Designing a minibinder for an acidic surface of a Streptomyces DUF5959 protein

One glutamate stands out on this target, a DUF5959 family protein from Streptomyces, or possibly one domain of it. It projects from a helix between a cluster of other acids and a hydrophobic patch, and several side chains of the 79-residue starting binder meet around it. All structures here are computed, so read every effect on binding as a prediction rather than a measurement.

Target sequence: MELVRFEGAGSSVVVRVTGWEGEWFDGEIVVRSGFVEGRVRVGGSREDLEEWGALLDVLEDEEAYEDDDGEVFVGDWPREGRTAYLRVAAEDPLVVEVRDAPGTGICVRVPFALGEEWVSEARERWEAVRGPLSVVGSTLG

Starting binder: SFLDRVRRLGVEPNFILPRKKNAILVARHPKKPGVVLTIKRLKSEEGTTYKVSSVDSDEIYTSKSEDDFIKILDEVINQ

The two are predicted to dock like this:
């Protein structure tokens, strides 16, 4: 199930969630850009997922767009898994880094121009991941 | 800076939204596991407004003063 998707100009960086173990999600980051193709394990906590949701809330807040700078943010995510993670850098165009610091030490930098629908699509993905897991305290079993 | 003052309270933002007028921060609560804070400084024609909210509450704490807001934020994180 895709949680995060950056896509454009024949490139993509995707975070897929494959399951839960207690309060931890497991998944992979899949990168495709030019001559680079790869996947690395990613994991994070329910808190990491809630942080992503809070970011989307801010990006959807029209009051916050007074400067008309679009969907730009800076941060590392997820932060609790001790696995590969994304670093988003406020450059022009936006740069997404796939960082496998605890594993291979490899970092792949991919630029993206986010579409106008990126935030709404990200919200739908986030809700799809959150919905099954939040209902009646269900866990993957 | 505003960010520096927030950090001195022990709040370390995970996401920072670099806007021209506004400062918008997403951070974990330093003392409550599972709680995420959203901290905003919003500049408008009518002045500057500071807000903090958390995912575990419907309450939004607001102030028009940075100094007063830092005190409010300190109280919020030490509840």

That glutamate is the target's E51. With E47, D48 and E80, it forms an acidic cluster around R28, on the binder's first strand. The hydrophobic patch includes the target's L55, V58 and F73, and beside it runs an acidic loop containing D67, D68 and D69. Each design makes replacements in the binder and is compared with the parent sequence, meaning the best one so far.

R28P scores far below the starting sequence. The arginine forms salt bridges with the target's E47, D48, E51 and E80, whereas the proline version has no reliable modeled pose. Proline removes the positive charge and also lacks the backbone NH used in strand pairing, so either could be responsible.

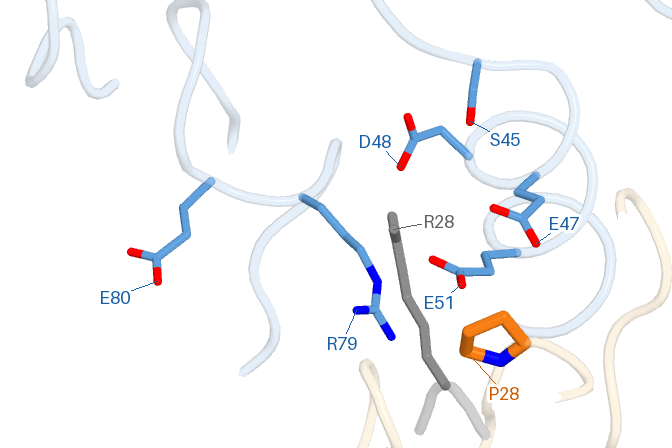
R28P near the target's E47, D48, E51 and E80, with the old side chain gray, the new one orange and target residues blue. Each close-up shows one of several predicted models, with close polar atoms joined by dashes; a bond that most other predictions lack is treated as absent in the text.

With R28E, predicted affinity decreases sharply, and again the binder cannot be placed with confidence. Glutamate fits a strand more easily than proline, but it brings a negative charge to a cluster of carboxylates. Lost salt bridges and added repulsion are the likely causes.

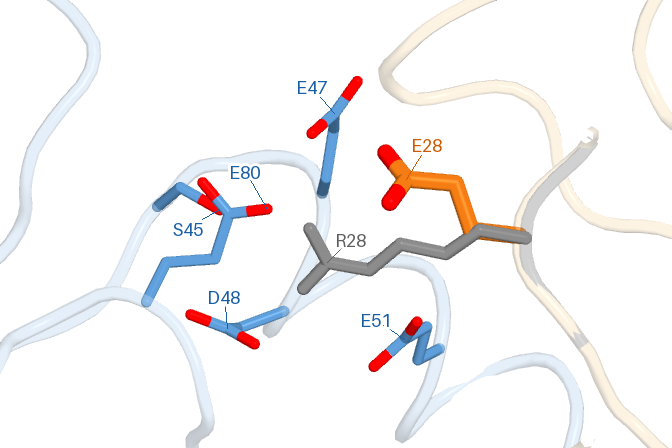
R28E laid onto the parent's pose, beside the target's E47, D48, E51 and E80.

F15V with I16K gives a predicted gain. In this binder loop, F15 rests against the target's E51, W52, L55, F73, G75 and W77, while V15 makes no lasting contact. I16 shares a backbone hydrogen bond with the target's V74, while K16 instead forms a salt bridge with E80, despite the like charge of R87 nearby.

The binder also shifts, gaining hydrogen bonds from its E12 to the target's R79, N14 to D76 and R19 to E63, though N14 loses its bond to R79 and L17 leaves V58. The new arrangement may make up for the lost aromatic packing, but neither replacement can be credited alone. Both enter the parent sequence.

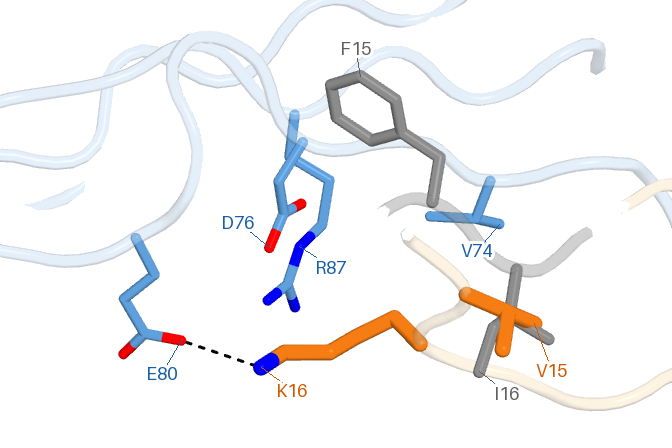
F15V and I16K with the target's V74, D76, E80 and R87, the old binder laid onto this design's pose.

Combining E12M and V55F produces a large predicted loss. In the parent, the backbone of the binder's E12 bonds to the target's R79, and the binder's V55 only grazes E50. The design has no dependable pose. A phenyl ring might crowd the edge of the target helix, though this pair cannot establish that.

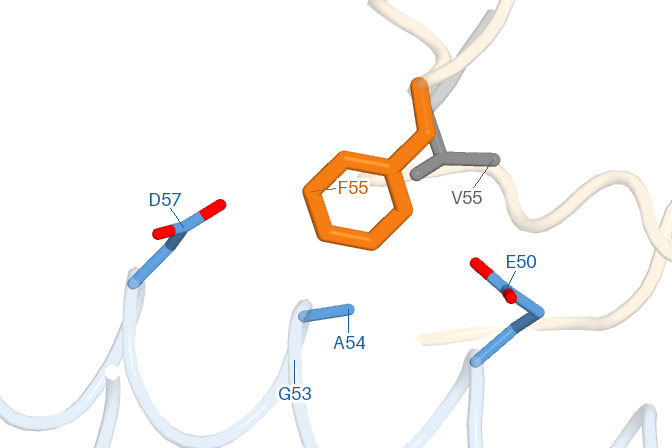
V55F beside the target's E50, G53, A54 and D57.

E12Q plus R19L also falls far below the parent. The binder's R19 hydrogen-bonds to the backbone of the target's E63, A64, Y65 and E71, pairs with D67, and lies against E71, V72 and F73. Leucine can offer packing but none of those polar side-chain interactions. That could explain why no clear pose emerges, although E12Q may contribute.

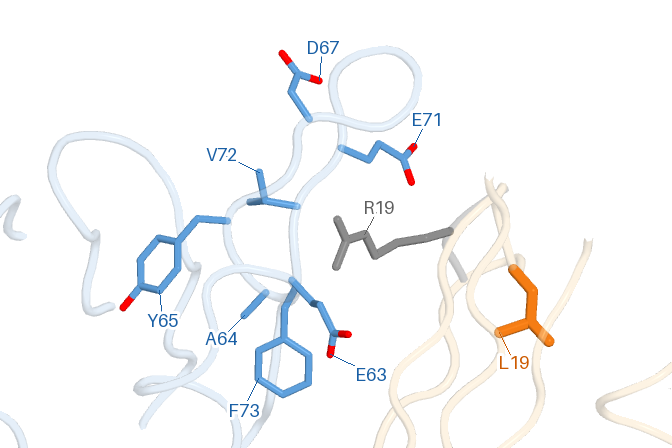
R19L among the target's E63, A64, Y65, D67, E71, V72 and F73.

For E12M with V36M, predicted affinity increases. M12 keeps the backbone bond to the target's R79. On the binder's second strand, V36 touches the target's E50 and E51, and the longer M36 reaches A54 as well. Elsewhere, the binder's P13 gains a backbone bond to R79, N14 packs against E51 and V26 against L55, while R28 loses its packing with R79.

Flexible methionine plausibly covers the helix better, and removing an acid may help near a negative surface, but the effects are not separated. Both replacements are kept. Since E12M is tolerated here, V55F is the likelier cause of the earlier loss.

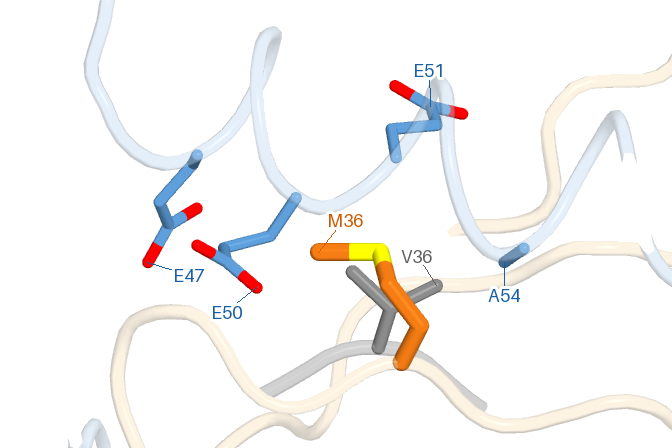
V36M against the target's E47, E50, E51 and A54.

D56G brings a steep predicted loss. Neither residue at this binder loop position keeps contact with the target. At a distance, the binder's R19 gives up its bonds to the backbone of A64 and Y65 for one to E66, N14 loses its packing with E51, and K20 gains a salt bridge with D69. Glycine may loosen the binder's fold, but local contacts do not explain the result.

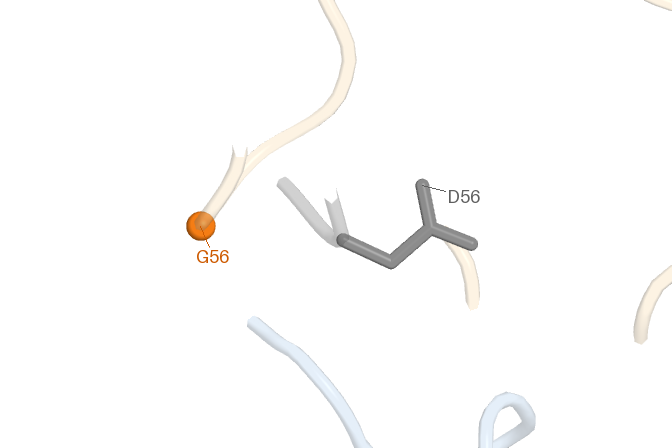
D56G with the old binder laid onto this design's pose and no target residue close enough to draw.

The design carrying R19K and T38Y scores below the parent. K19 still lies against the target's E71 and V72, but it exchanges arginine's backbone network and D67 salt bridge for a bond to the backbone of E66. On the second strand, T38 only brushes the target's V58, whereas Y38 packs against A54, D57 and V58 and hydrogen-bonds to D57. The binder's K21 also loses its salt bridge with D68, and I24 leaves A64. Lysine's small ammonium group probably cannot match the spread of donors on arginine, though the tyrosine's own effect is unknown.

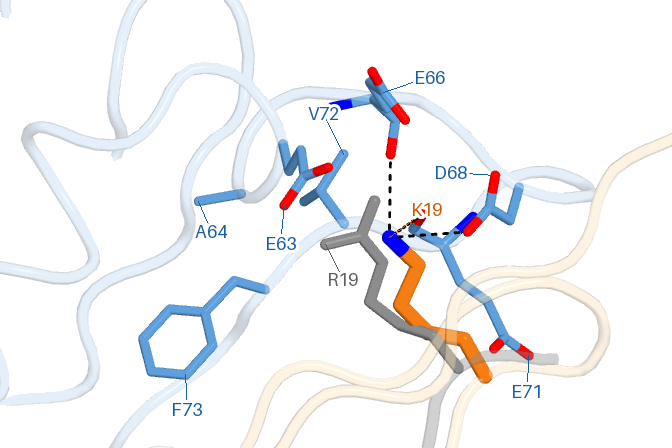
R19K with the target's E63, A64, E66, D68, E71, V72 and F73.

Predicted affinity decreases greatly with R28W. The parent's arginine bridges to the target's D48, E51 and E80 and packs against E47, while tryptophan leaves the pose unresolved. A large neutral ring appears to be no substitute for positive charge among these acids.

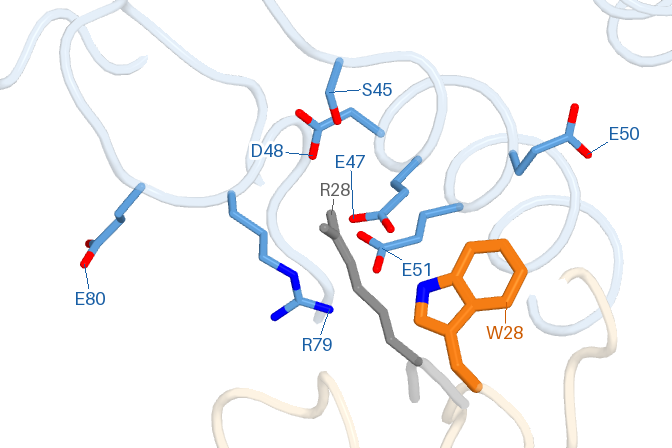
R28W near the target's E47, D48, E51, R79 and E80.

V26L scores well below the parent, by a wide margin. Both side chains, on the binder's first strand, touch the target's A54, L55 and V58. What changes is mainly elsewhere: the binder's R19 loses its bonds to A64 and Y65 and its salt bridge with D67. One interpretation is that extra bulk against the helix alters how the binder sits, disturbing the loop contacts.

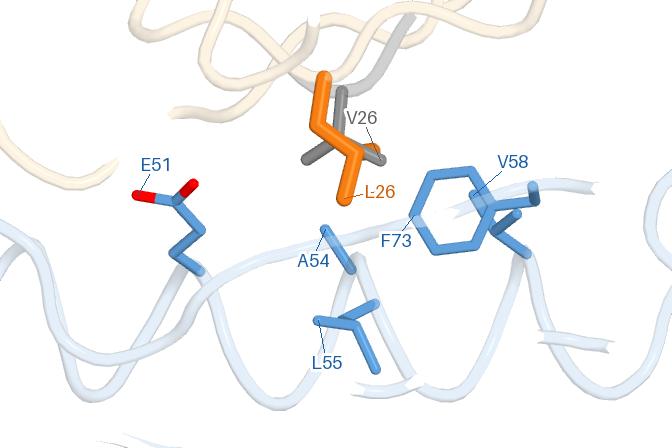
V26L against the target's E51, A54, L55, V58 and F73.

R19V and K32S together mean a large predicted loss, with no trustworthy pose. The binder's K32 sits in a loop without persistent target contact, so suspicion falls mostly on R19V. A short, nonpolar valine cannot reproduce the bonds to the target's backbone or the pairing with D67.

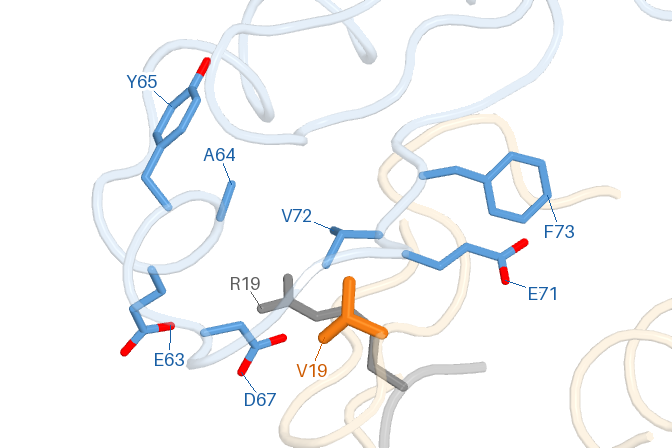
R19V beside the target's E63, A64, Y65, D67, E71, V72 and F73.

V26F with G34A lands far below the parent. The binder's V26 fits against the target's A54, L55 and V58, and its G34 backbone bonds to E47. The design cannot be placed reliably. Crowding by phenylalanine would agree with the V26L result, but alanine could also strain the loop where glycine sits.

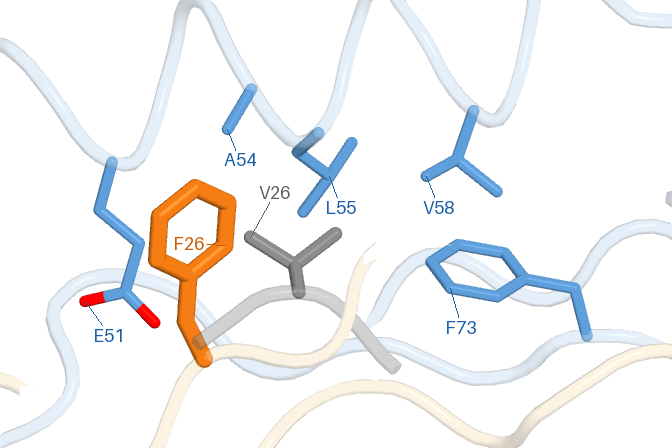
V26F near the target's E51, A54, L55, V58 and F73.

R28Q causes a major decrease in predicted affinity. Glutamine can donate hydrogen bonds, but it cannot replace the salt bridges to the target's D48, E51 and E80, and no convincing pose remains. Taken with proline, glutamate and tryptophan, this suggests that the position needs arginine's positive charge, and perhaps its reach.

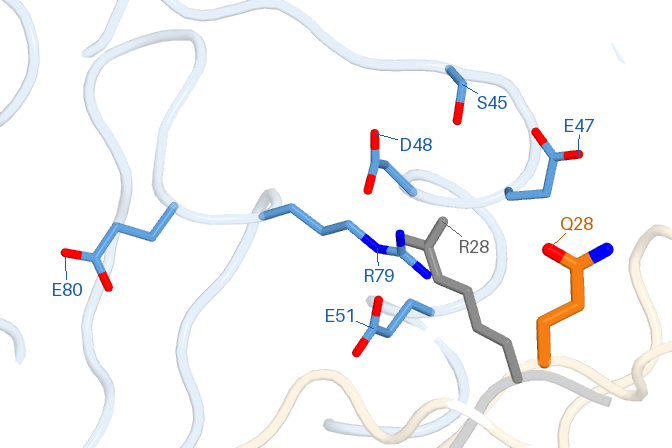
R28Q beside the target's E47, D48, E51, R79 and E80.

M36Y is a large predicted loss. Methionine lies along the target's E50, E51 and A54, whereas the tyrosine version has no well-defined pose. The space over this helix seems to accept valine or a flexible chain more readily than a broad, rigid ring.

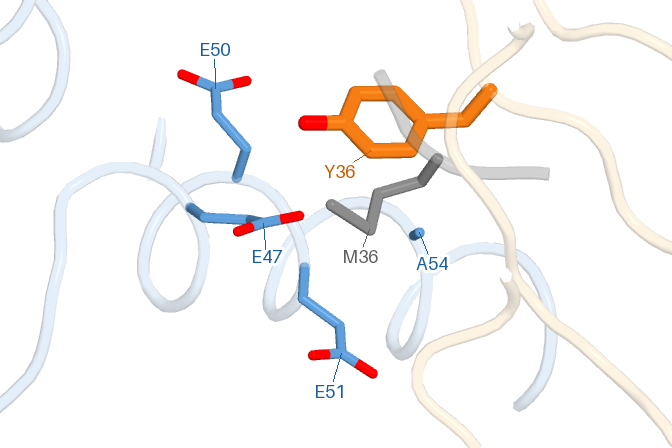
M36Y against the target's E47, E50, E51 and A54.

With P13A and K20L, the design scores far below the parent. The binder's P13 has a backbone bond to the target's R79, which A13 hardly reaches. K20 has a backbone bond to E71, while L20 makes no sustained contact. The binder also loses the bonds from M12 to R79, N14 to D76 and R19 to A64. Proline may hold this loop in shape and lysine may suit the acidic surroundings, but their shares of the loss are unknown.

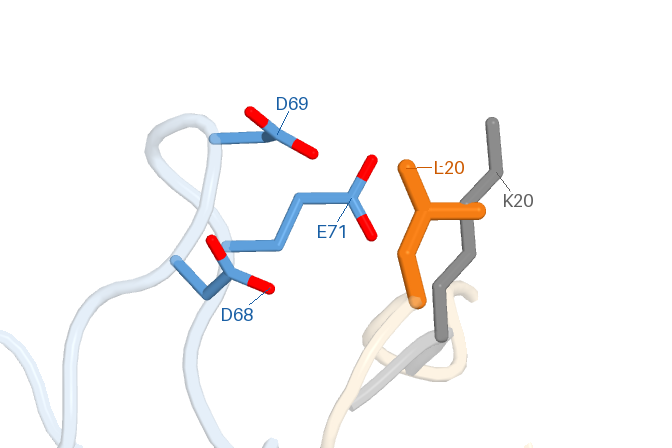
K20L near the target's D68, D69 and E71.

Pairing R19Q with R28E decreases predicted affinity drastically. The binder loses both the arginine that grips the target's loop around D67 and the one in the acidic cluster, and its placement becomes uncertain. R28E alone already gave a large loss in the starting sequence, so this says little about glutamine at 19.

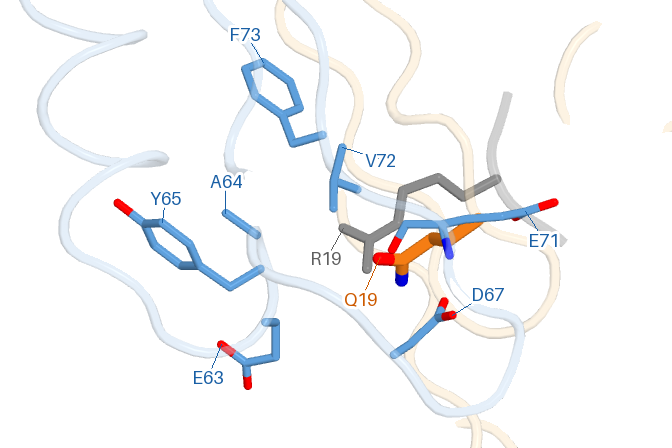
R19Q laid onto the parent's pose, among the target's E63, A64, Y65, D67, E71, V72 and F73.

R8E scores above the parent. The position is in the binder's first helix, and neither side chain has a steady target contact. Elsewhere, the binder's K21 switches its salt bridge from D68 to D69, N22 gains a bond to the backbone of E63, and V26 gains E51 while losing V58. P13 loses its bond to R79. The benefit is presumably indirect, and these exchanges do not clearly explain it. R8E joins the parent sequence.

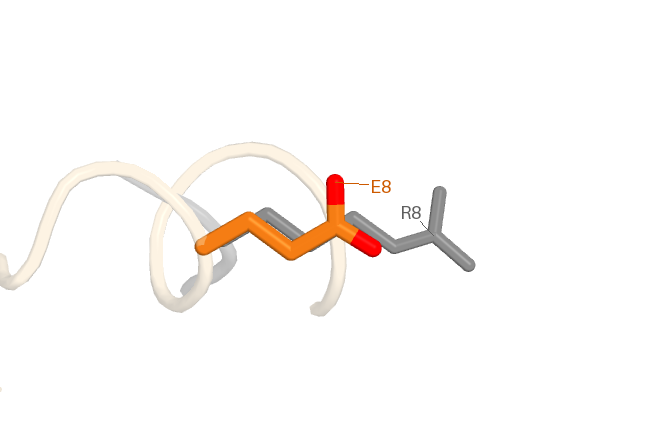
R8E on the binder, with no target residue near enough to draw.

R28E combined with K40Q yields a heavy predicted loss and no credible pose. The parent's R28 now bridges to the target's E47, D48 and E51, and K40, on the second strand, bridges to D61. Neither replacement can preserve those pairings. Charge reversal at 28 is probably sufficient, leaving the cost of K40Q open.

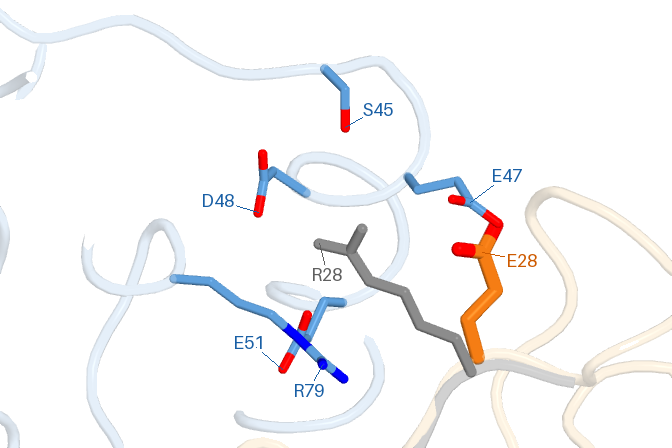
R28E laid onto the parent's pose, near the target's S45, E47, D48, E51 and R79.

R19W with K40R scores far below the parent, and the modeled binder finds no secure position. Arginine at 40 could in principle keep the salt bridge to the target's D61. Tryptophan at 19 cannot supply the same backbone bonds or the charge for D67, making it the likelier cause, though it is not tested alone.

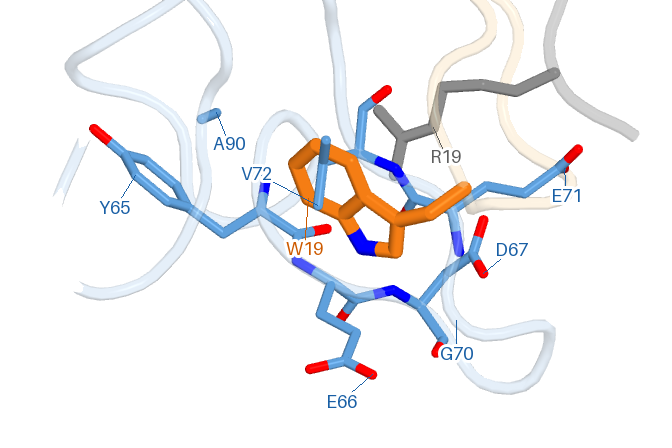
R19W laid onto the parent's pose, near the target's Y65, E66, D67, G70, E71 and V72.

The best design overall carries R8E, E12M, F15V, I16K and V36M. It scores far above the starting binder, and its interface is predicted with confidence.

Final sequence: SFLDRVRELGVMPNVKLPRKKNAILVARHPKKPGVMLTIKRLKSEEGTTYKVSSVDSDEIYTSKSEDDFIKILDEVINQ

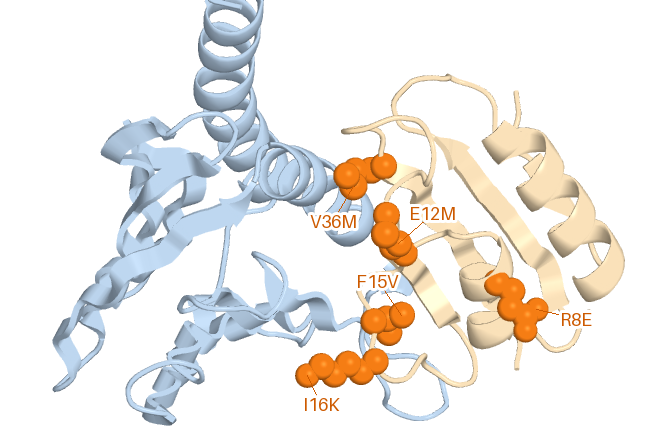
The whole final complex, with the target pale blue, the binder pale orange and side chains that differ from the start as orange spheres.

For this target, the predictions favor well-placed arginines on either side of a compact hydrophobic contact. The binder's R28 serves the target's E47, D48 and E51, and every replacement tried there brings a large predicted loss. R19 holds the backbone of E63, A64, Y65 and E71 and pairs with D67. Every design lacking it scores lower, although each also carries another replacement. Around these, the binder's K16, K21 and K40 meet the target's E80, D69 and D61, while N14 bonds to E51 and the backbone of D76.

Between the arginines, the models favor small valine at binder position 26 against L55, with I24 covering V58 and F73 and flexible methionine at 36 along the helix. They argue against neutral or acidic residues at 28, larger side chains at 26 and tyrosine at 36. Positions away from the target deserve care too, since D56G is a large predicted loss and R8E a predicted gain. Positive charge appears most useful where it reaches a specific acid or backbone carbonyl.